A minibinder for a PAS domain-containing protein from Thalassospira alkalitolerans

Target sequence: MEMLLDKLPDNAPQAACDLLDFWHRSRQEDGLPSRTEFSPTHLGPWLDDISIYEYVPSKNDFQIVIDGENIVKMMGEDWRGGYAREIDFRSDTSIHSALSVVRETEQPQIHLIHIFRKDWSRGVRLLMPVLRPCVGKKDVLQVFMAVFPIEFAADTDPFY

Starting binder sequence: MSEEFIKKVEELAEIMKKFLENHGDYEAIEVIDKKLKEKEYSALYRFLEFAFHQFSNDGFDEEREKDFEEAYKLKNQ

Computed backbone of the complex, before any changes:
């Protein structure tokens, strides 16, 4: 279960706010950030909180090429090499649809999601489109997914 | 953390540093060197994995994909 948000919640972790701000500052002209700026050198504080989906045109699907350690802990398994449709089928989620909208609009999305592990019930999910340059080939679209746990009091929970 | 994992990560770090030097990315080299000095091998593996996927189609070949898969398995022993 997922809810699209217009902005980060007021109680969002500072790490989520900083990462989304970094995405906006990393834009190339009117286009998407490049992996040149959205690099591990600059993403150091967030590397364990990030999974990367790479668009695979022949399948019209997104493959996880990096699965962040904290995301693996939240999901309960490592999905490296898996596809968004497989995750959606197994987990009854809508990540492929969300990734597709991000790819088509070239704009980030912010979600409030359920985390089905018993230790976390809510998460803020950022989907941030990024281009990976390829020498002599068309740039590859990636979507960086970051997930941060978030808590609400019962009377402020948007899902309630 | 196994000695086998540490040795593999150190090998990959040296290979990545040579690649980064050829591309003039001395900031990334400095990060790698700091993690080696401080023996932050798990964090170094993560950094190297991201860097590899950044450059995988720029002459960082299929052999390196196998090396990172091996390192991943060693990390999770």
């Amino acid at each position: 279960m997922e809810m699209l948000l217009d902005k980060l919640p007021d109680n969002a972790p500072q790490a989520a706010c900083d990462l989304l701000d970094f995405w906006h500052r990393s834009r190339q002209e009117d286009g998407l950030p490049s992996r040149t700026e959205f690099s591990p050198t600059h993403l150091g504080p967030w590397l364990d909180d990030i999974s990367i989906y790479e668009y695979v045109p022949s399948k019209n699907d997104f493959q996880i090429v990096i699965d962040g350690e904290n995301i693996v802990k939240m999901m309960g398994e490592d999905w490296r090499g898996g596809y968004a449709r497989e995750i959606d089928f197994r987990s009854d989620t809508s990540i492929h649809s969300a990734l597709s909208v991000v790819r088509e609009t070239e704009q980030p999305q912010i979600h409030l999601i359920h985390i089905f592990r018993k230790d976390w019930s809510r998460g803020v999910r950022l989907l941030m489109p990024v281009l990976r340059p390829c020498v002599g080939k068309k740039d590859v679209l990636q979507v960086f997914m970051a997930v941060f746990p978030i808590e609400f009091a019962a009377d402020t929970d948007p899902f309630y | 953390m196994s000695e086998e994992f540490i040795k593999k990560v150190e090998e990959l770090a040296e290979i990545m540093k040579k690649f980064l030097e050829n591309h003039g990315d001395y900031e990334a080299i400095e990060v790698i060197d700091k993690k080696l000095k401080e023996k932050e091998y798990s964090a170094l593996y993560r950094f190297l994995e991201f860097a590899f996927h950044q450059f995988s189609n720029d002459g960082f070949d299929e052999e390196r994909e196998k090396d990172f898969e091996e390192a991943y398995k060693l990390k999770n022993q």

The site was a nonpolar patch on the target, formed by P40, L47, I50, I52 and I66 and bordered by charged residues. The binder laid its third helix across it, with F50 against the patch and F47 and H53 on either side. At the border, binder R46 and E49 formed salt bridges with target D48 and R80, respectively. The loop after that helix reached target C134 and V135, while the fourth helix met target E69, D78 and R80.

All structures here were computed rather than measured, and every verdict on binding came from a prediction of the interface. Each mutant was made from the best design so far, called the incumbent, and compared with it.

1. H53F and Y72H were made together. Binder H53 had rested against target V65 and I66, while Y72 had hydrogen-bonded to target D78 and lain against D78 and R80. The mutant was a poorer predicted binder and was dropped. F53 touched the same residues as the histidine had, and H72 kept the hydrogen bond and the R80 contact but no longer packed against D78. The cost may have come from lost polarity at 53 or the smaller ring at 72; the two could not be separated.

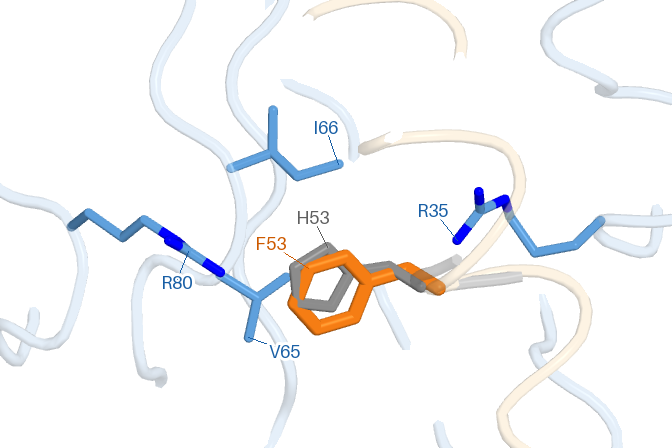
The H53F edit beside target R35, V65, I66 and R80, with the old side chain in gray, the new one in orange and target residues in blue. Here and below, any dashes link polar atoms that lie close in one sampled model; the text goes by what most predictions agree on, which may be fewer bonds.

2. D58S replaced a binder loop aspartate that had leaned on target V135. Predicted binding was about the same, and the incumbent stayed. The serine found no lasting partner on the target, which suggested that the V135 contact was worth little in this setting.

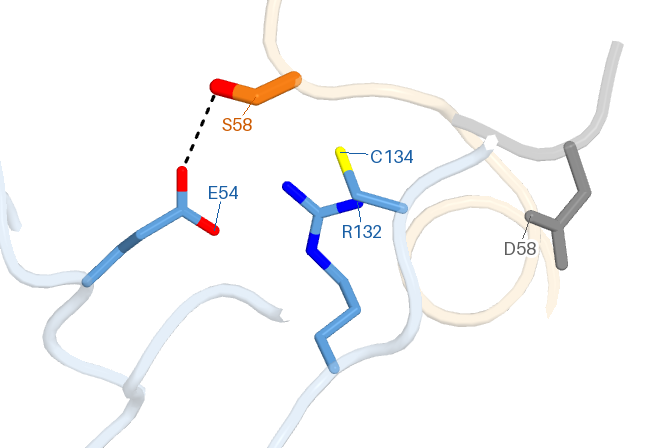
The D58S edit, with the old binder laid onto the new pose, near target E54, R132 and C134.

3. R46T shortened the third-helix arginine that had touched target L47 and formed a salt bridge with D48. The result was neither a better nor a poorer predicted binder, and it was not kept. Threonine still met L47 and now hydrogen-bonded to D48, so a small polar side chain apparently could stand in for the charge pair.

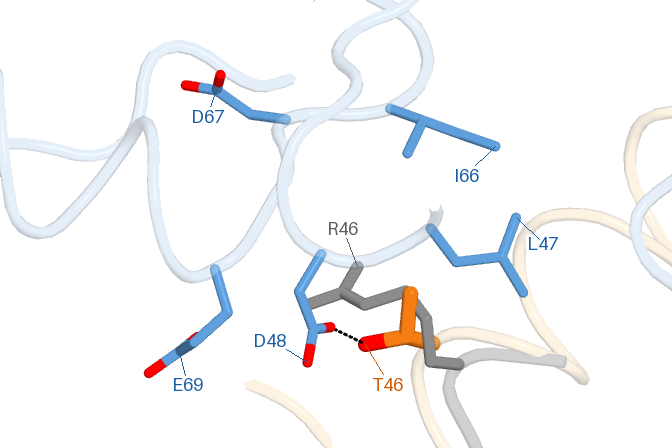
The R46T edit among target L47, D48, I66, D67 and E69.

4. R46E and E49M altered two charges on the third helix. Binder R46 had paired with target D48 and touched L47, and binder E49 had paired with target R80 and touched I66. Together the edits gave a poorer predicted binder. E46 now placed a negative charge near D48, while M49 lay against I66 and R80 with no salt bridge. Elsewhere, binder Q54 gained contact with target S39, but binder D58 and Y72 lost their packing against target V135 and R80. Repulsion and the lost charge pairs were the likely causes, in unknown shares.

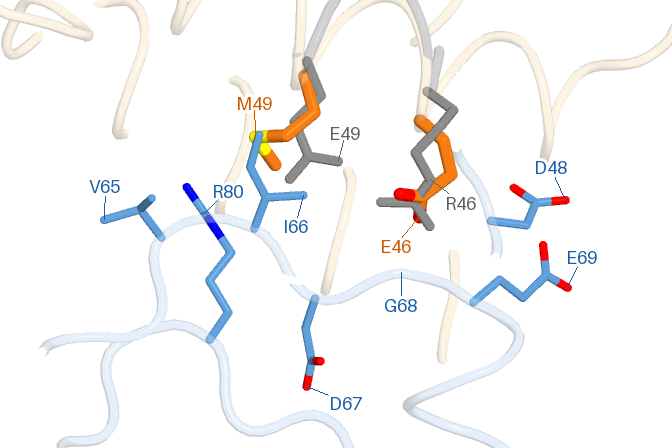
The R46E and E49M edits with target D48, V65, I66, D67, G68, E69 and R80.

5. N57D put a charge on the binder loop residue that had sat against target C134. The mutant and the incumbent were comparable predicted binders, so nothing was carried forward. D57 only grazed target R132, C134 and V135. Binder D58 lost its V135 contact, and binder R46 gained a salt bridge with target E69. The new carboxylate seemed to have found no firm partner in this model.

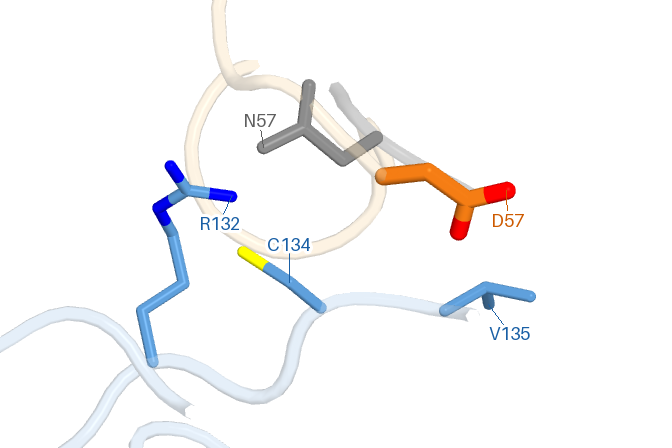
The N57D edit beside target R132, C134 and V135.

6. F50Y and H53F changed the middle of the third helix. Binder F50 had covered the nonpolar patch and hydrogen-bonded through its backbone to target R35, and H53 had touched target V65 and I66. This mutant was a far poorer predicted binder. It could not be placed reliably on the target, so no new contacts could be read. Burying a hydroxyl among nonpolar residues and removing a polar ring nearby were both plausible penalties, but neither was demonstrated.

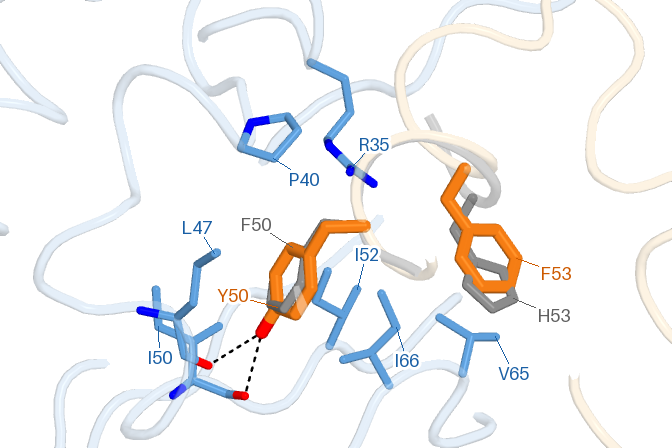
The F50Y and H53F edits with target R35, P40, L47, I50, I52, V65 and I66.

7. N57D was combined with Y72R. The loop asparagine had touched target C134, and the fourth-helix tyrosine had engaged target D78 and R80. Predicted binding hardly moved, and the incumbent remained. D57 kept the C134 contact and formed a salt bridge with target R132, though binder D58 lost target V135. R72 paired with D78 but also lay against the positively charged R80. The new attractions may have been offset by that repulsion.

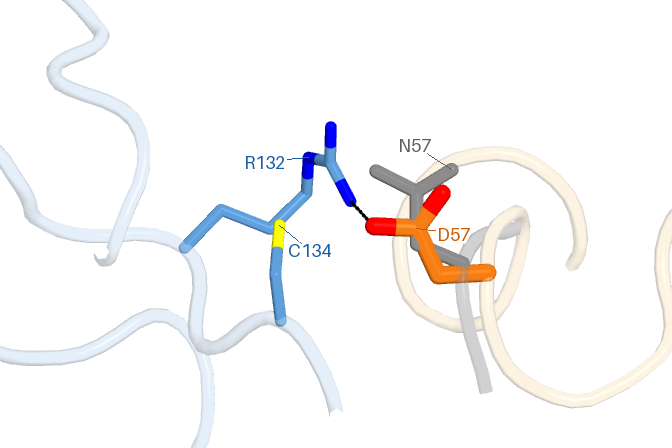
The N57D edit with target R132 and C134.

8. Q54M replaced a third-helix glutamine that had lain along target R35 and hydrogen-bonded to its backbone. A poorer predicted binder resulted. Methionine spread across target R35, T36, S39 and P40 but did not make the hydrogen bond, and binder D58 lost contact with target V135. Because this edit stood alone, it suggested that a well-placed amide was worth more here than broader packing.

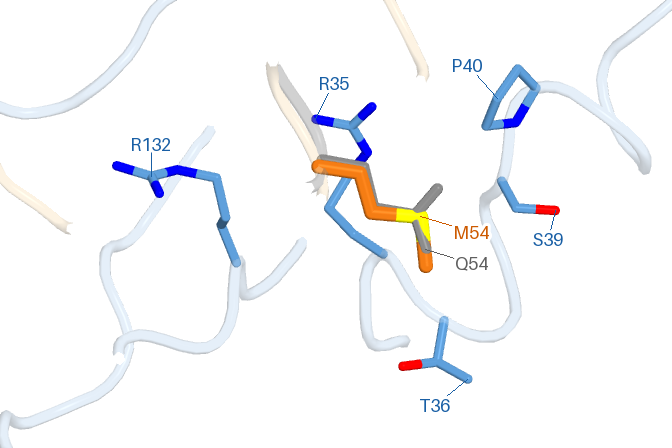
The Q54M edit among target R35, T36, S39, P40 and R132.

9. K34E and Y72R changed a second-helix lysine that had no regular contact with the target and the tyrosine that had met target D78 and R80. As a predicted binder the mutant was level with the incumbent, which stayed. E34 remained out of contact. R72 lay against the like-charged R80, this time without bonding to D78. The tyrosine's hydrogen bond therefore appeared dispensable.

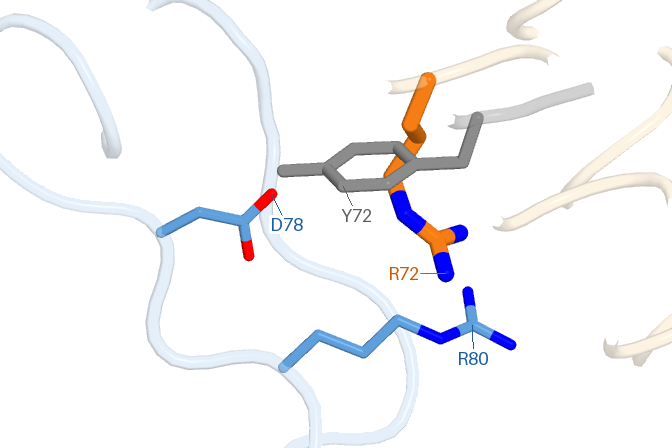
The Y72R edit beside target D78 and R80.

10. E27L and F50Y were made together. Binder E27, on the second helix, had touched target T41, and F50 had occupied the nonpolar patch. The pair made a poorer predicted binder. L27 only brushed T41, whereas Y50 kept the phenylalanine's contacts, including the backbone hydrogen bond to target R35. Both mutants carrying F50Y had now fared badly, consistent with a hydroxyl being unwelcome on this patch, although each had another edit that could share the blame.

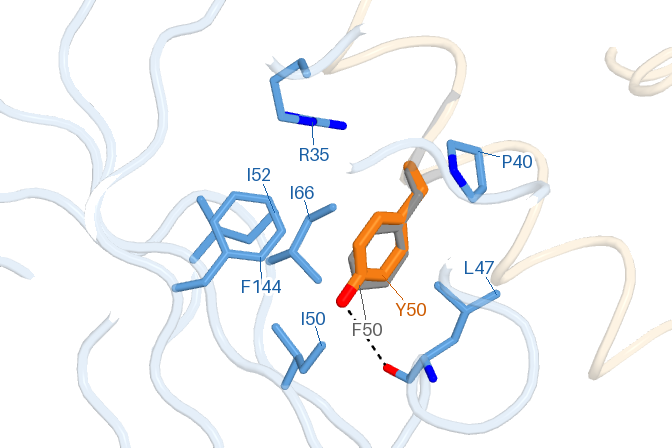
The F50Y edit with target R35, P40, L47, I50, I52, I66 and F144.

11. E69R reversed the charge of the binder's own E69, a fourth-helix residue that had formed a salt bridge with target R80. Predicted binding was essentially unchanged, and the edit was not kept. R69 made no persistent contact with the target. Binder R46 gained a salt bridge with target E69, and binder D58 lost target V135. The original bridge may have added little, as is common for charge pairs exposed to water.

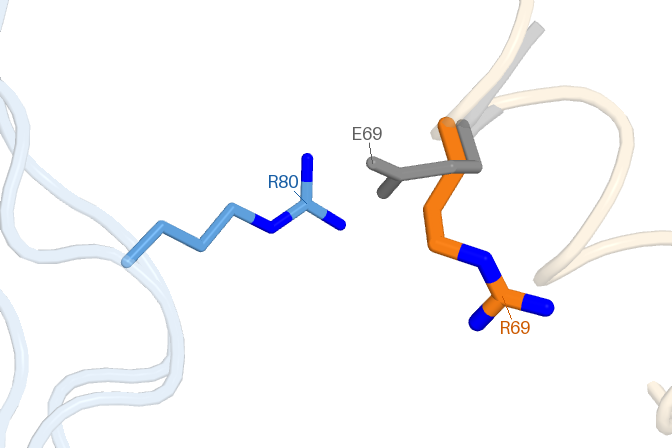
The binder's E69R edit near target R80.

12. S56K lengthened a residue at the end of the third helix that had only just reached target R132. The mutant was a better predicted binder and became the incumbent. K56 hydrogen-bonded to R132 through its backbone, and the backbone of binder H53 gained a hydrogen bond to target R35. Binder F47 lost contact with target L47, as did binder N57 with target C134. Since lysine and arginine carry the same charge, the gain probably reflected a small shift in how the helix sat.

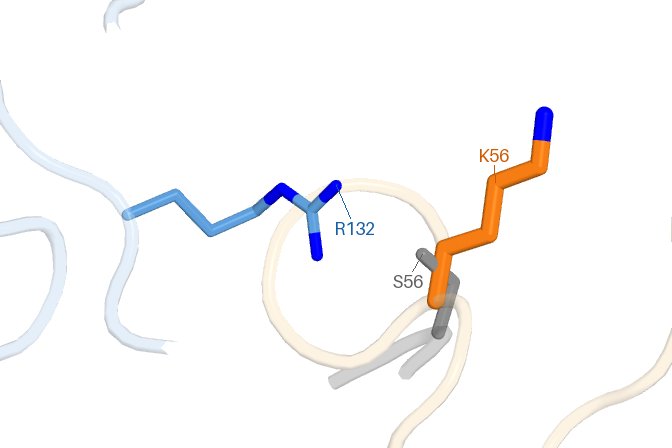
The S56K edit beside target R132.

13. R46F and A51E were both made on the third helix. In the new incumbent, R46 had formed salt bridges with target D48 and E69, and A51 had lightly touched target P40. The outcome was a far poorer predicted binder. F46 merely skimmed target D67 and E69, while E51 pressed against P40. Hydrogen bonds from binder H53 and Q54 to target R35 disappeared, as did one from binder D58 to the backbone of target V135. A nonpolar ring among acids and a carboxylate against proline both looked mismatched, and either could have unseated the helix.

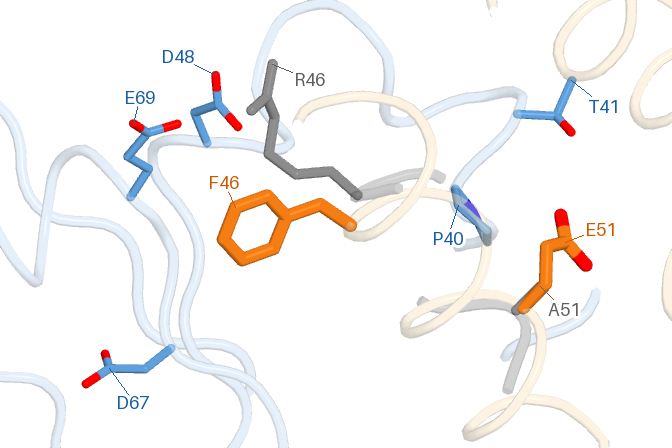
The R46F and A51E edits with target P40, T41, D48, D67 and E69.

14. A28Q enlarged a second-helix alanine that had been in marginal contact with target T41. This gave an equivalent predicted binder, and the incumbent stayed. Q28 reached target P40, and binder V31 settled against T41. Extra contact at this edge of the site apparently brought little.

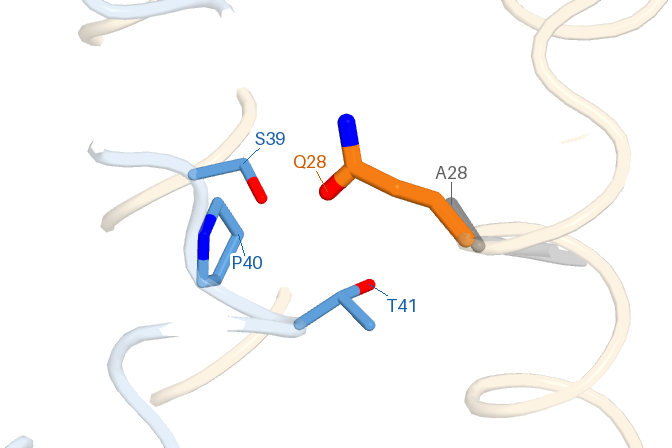
The A28Q edit near target S39, P40 and T41.

15. R46T and N57D were now combined. Binder R46 had paired with target D48 and E69, and N57 had scarcely reached target R132. The mutant proved a better predicted binder, and both edits were carried forward. T46 rested on target L47, while D57 formed a salt bridge with R132 and touched target C134. The backbone hydrogen bonds from binder H53 and K56 to target R35 and R132 were lost. The new salt bridge was a plausible source of the gain, but neither edit had helped alone in the starting design, so the benefit seemed to depend on their pairing, on K56, or on both.

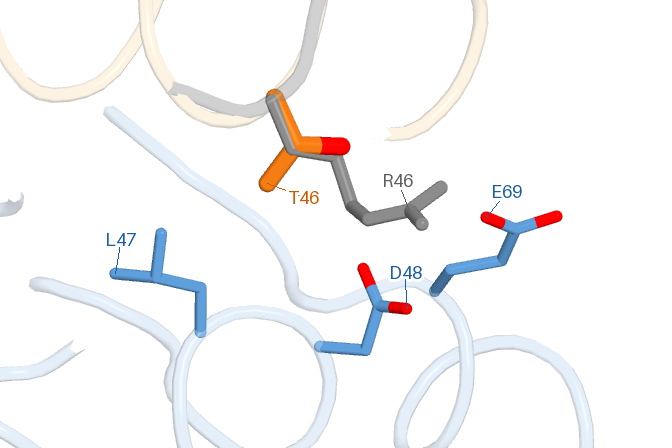
The R46T edit with target L47, D48 and E69.

16. H53D and D58S changed the third helix and the loop after it. Binder H53 had touched target V65 and I66 and hydrogen-bonded to the V65 backbone; D58 had touched target V135 and bonded to its backbone. A better predicted binder emerged and replaced the incumbent. D53 kept the I66 contact, formed a salt bridge with target R35 and hydrogen-bonded to target Q142, despite lying near the like charge of target E54. S58 bonded to the backbone of target P133. Binder K56 and D57 now packed against target R132, and D57 made a backbone-to-backbone hydrogen bond with V135. Aspartate probably suited the polar partners around position 53, and serine may have let the loop sit closer, but their contributions were not separated on this incumbent.

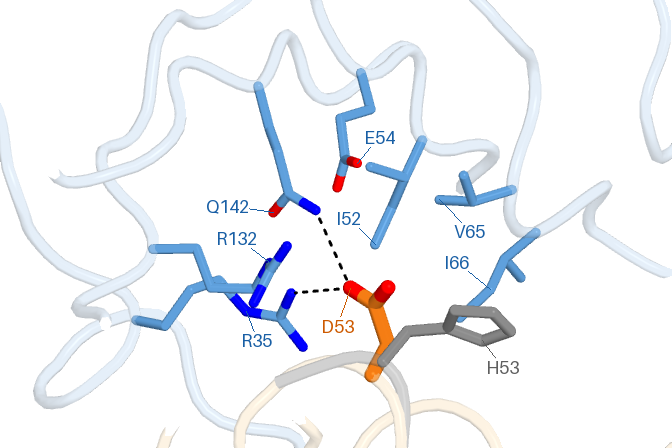
The H53D edit among target R35, I52, E54, V65, I66, R132 and Q142.

That mutant was the best design overall, carrying R46T, H53D, S56K, N57D and D58S. It was a far better predicted binder than the starting design, and its interface was modelled with confidence.

Final binder sequence: MSEEFIKKVEELAEIMKKFLENHGDYEAIEVIDKKLKEKEYSALYTFLEFAFDQFKDSGFDEEREKDFEEAYKLKNQ

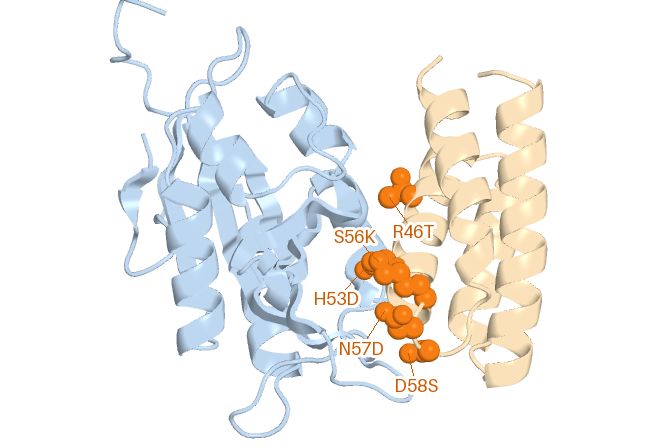
The whole final complex, with the target in pale blue, the binder in pale orange and the side chains that differ from the start as orange spheres.

The predictions favored a nonpolar center on the binder's third helix, with F47 and F50 over the target patch around P40 and L47. Around it they favored polar side chains with specific partners: binder E49 for target R80, Q54 for the backbone of target R35, and D53 for target R35 and Q142. At the end of the helix and in the loop, the preferred set was K56, D57 and S58, with D57 finally pairing with target R132 and K137, and S58 bonding to the target backbone. Binder position 46 accepted arginine or threonine. Several of these edits were neutral alone and appeared in better predicted binders only in combination.

The predictions disfavored methionine in place of binder Q54. They also went against mutants with tyrosine at 50, phenylalanine at 53, glutamate or phenylalanine at 46, methionine at 49 or glutamate at 51, although each of these was seen only alongside another edit. Changes at binder positions 28, 34, 69 and 72 brought no predicted gain, so the most promising course was to keep the central patch nonpolar and match the charges and backbone groups around target R35 and R132.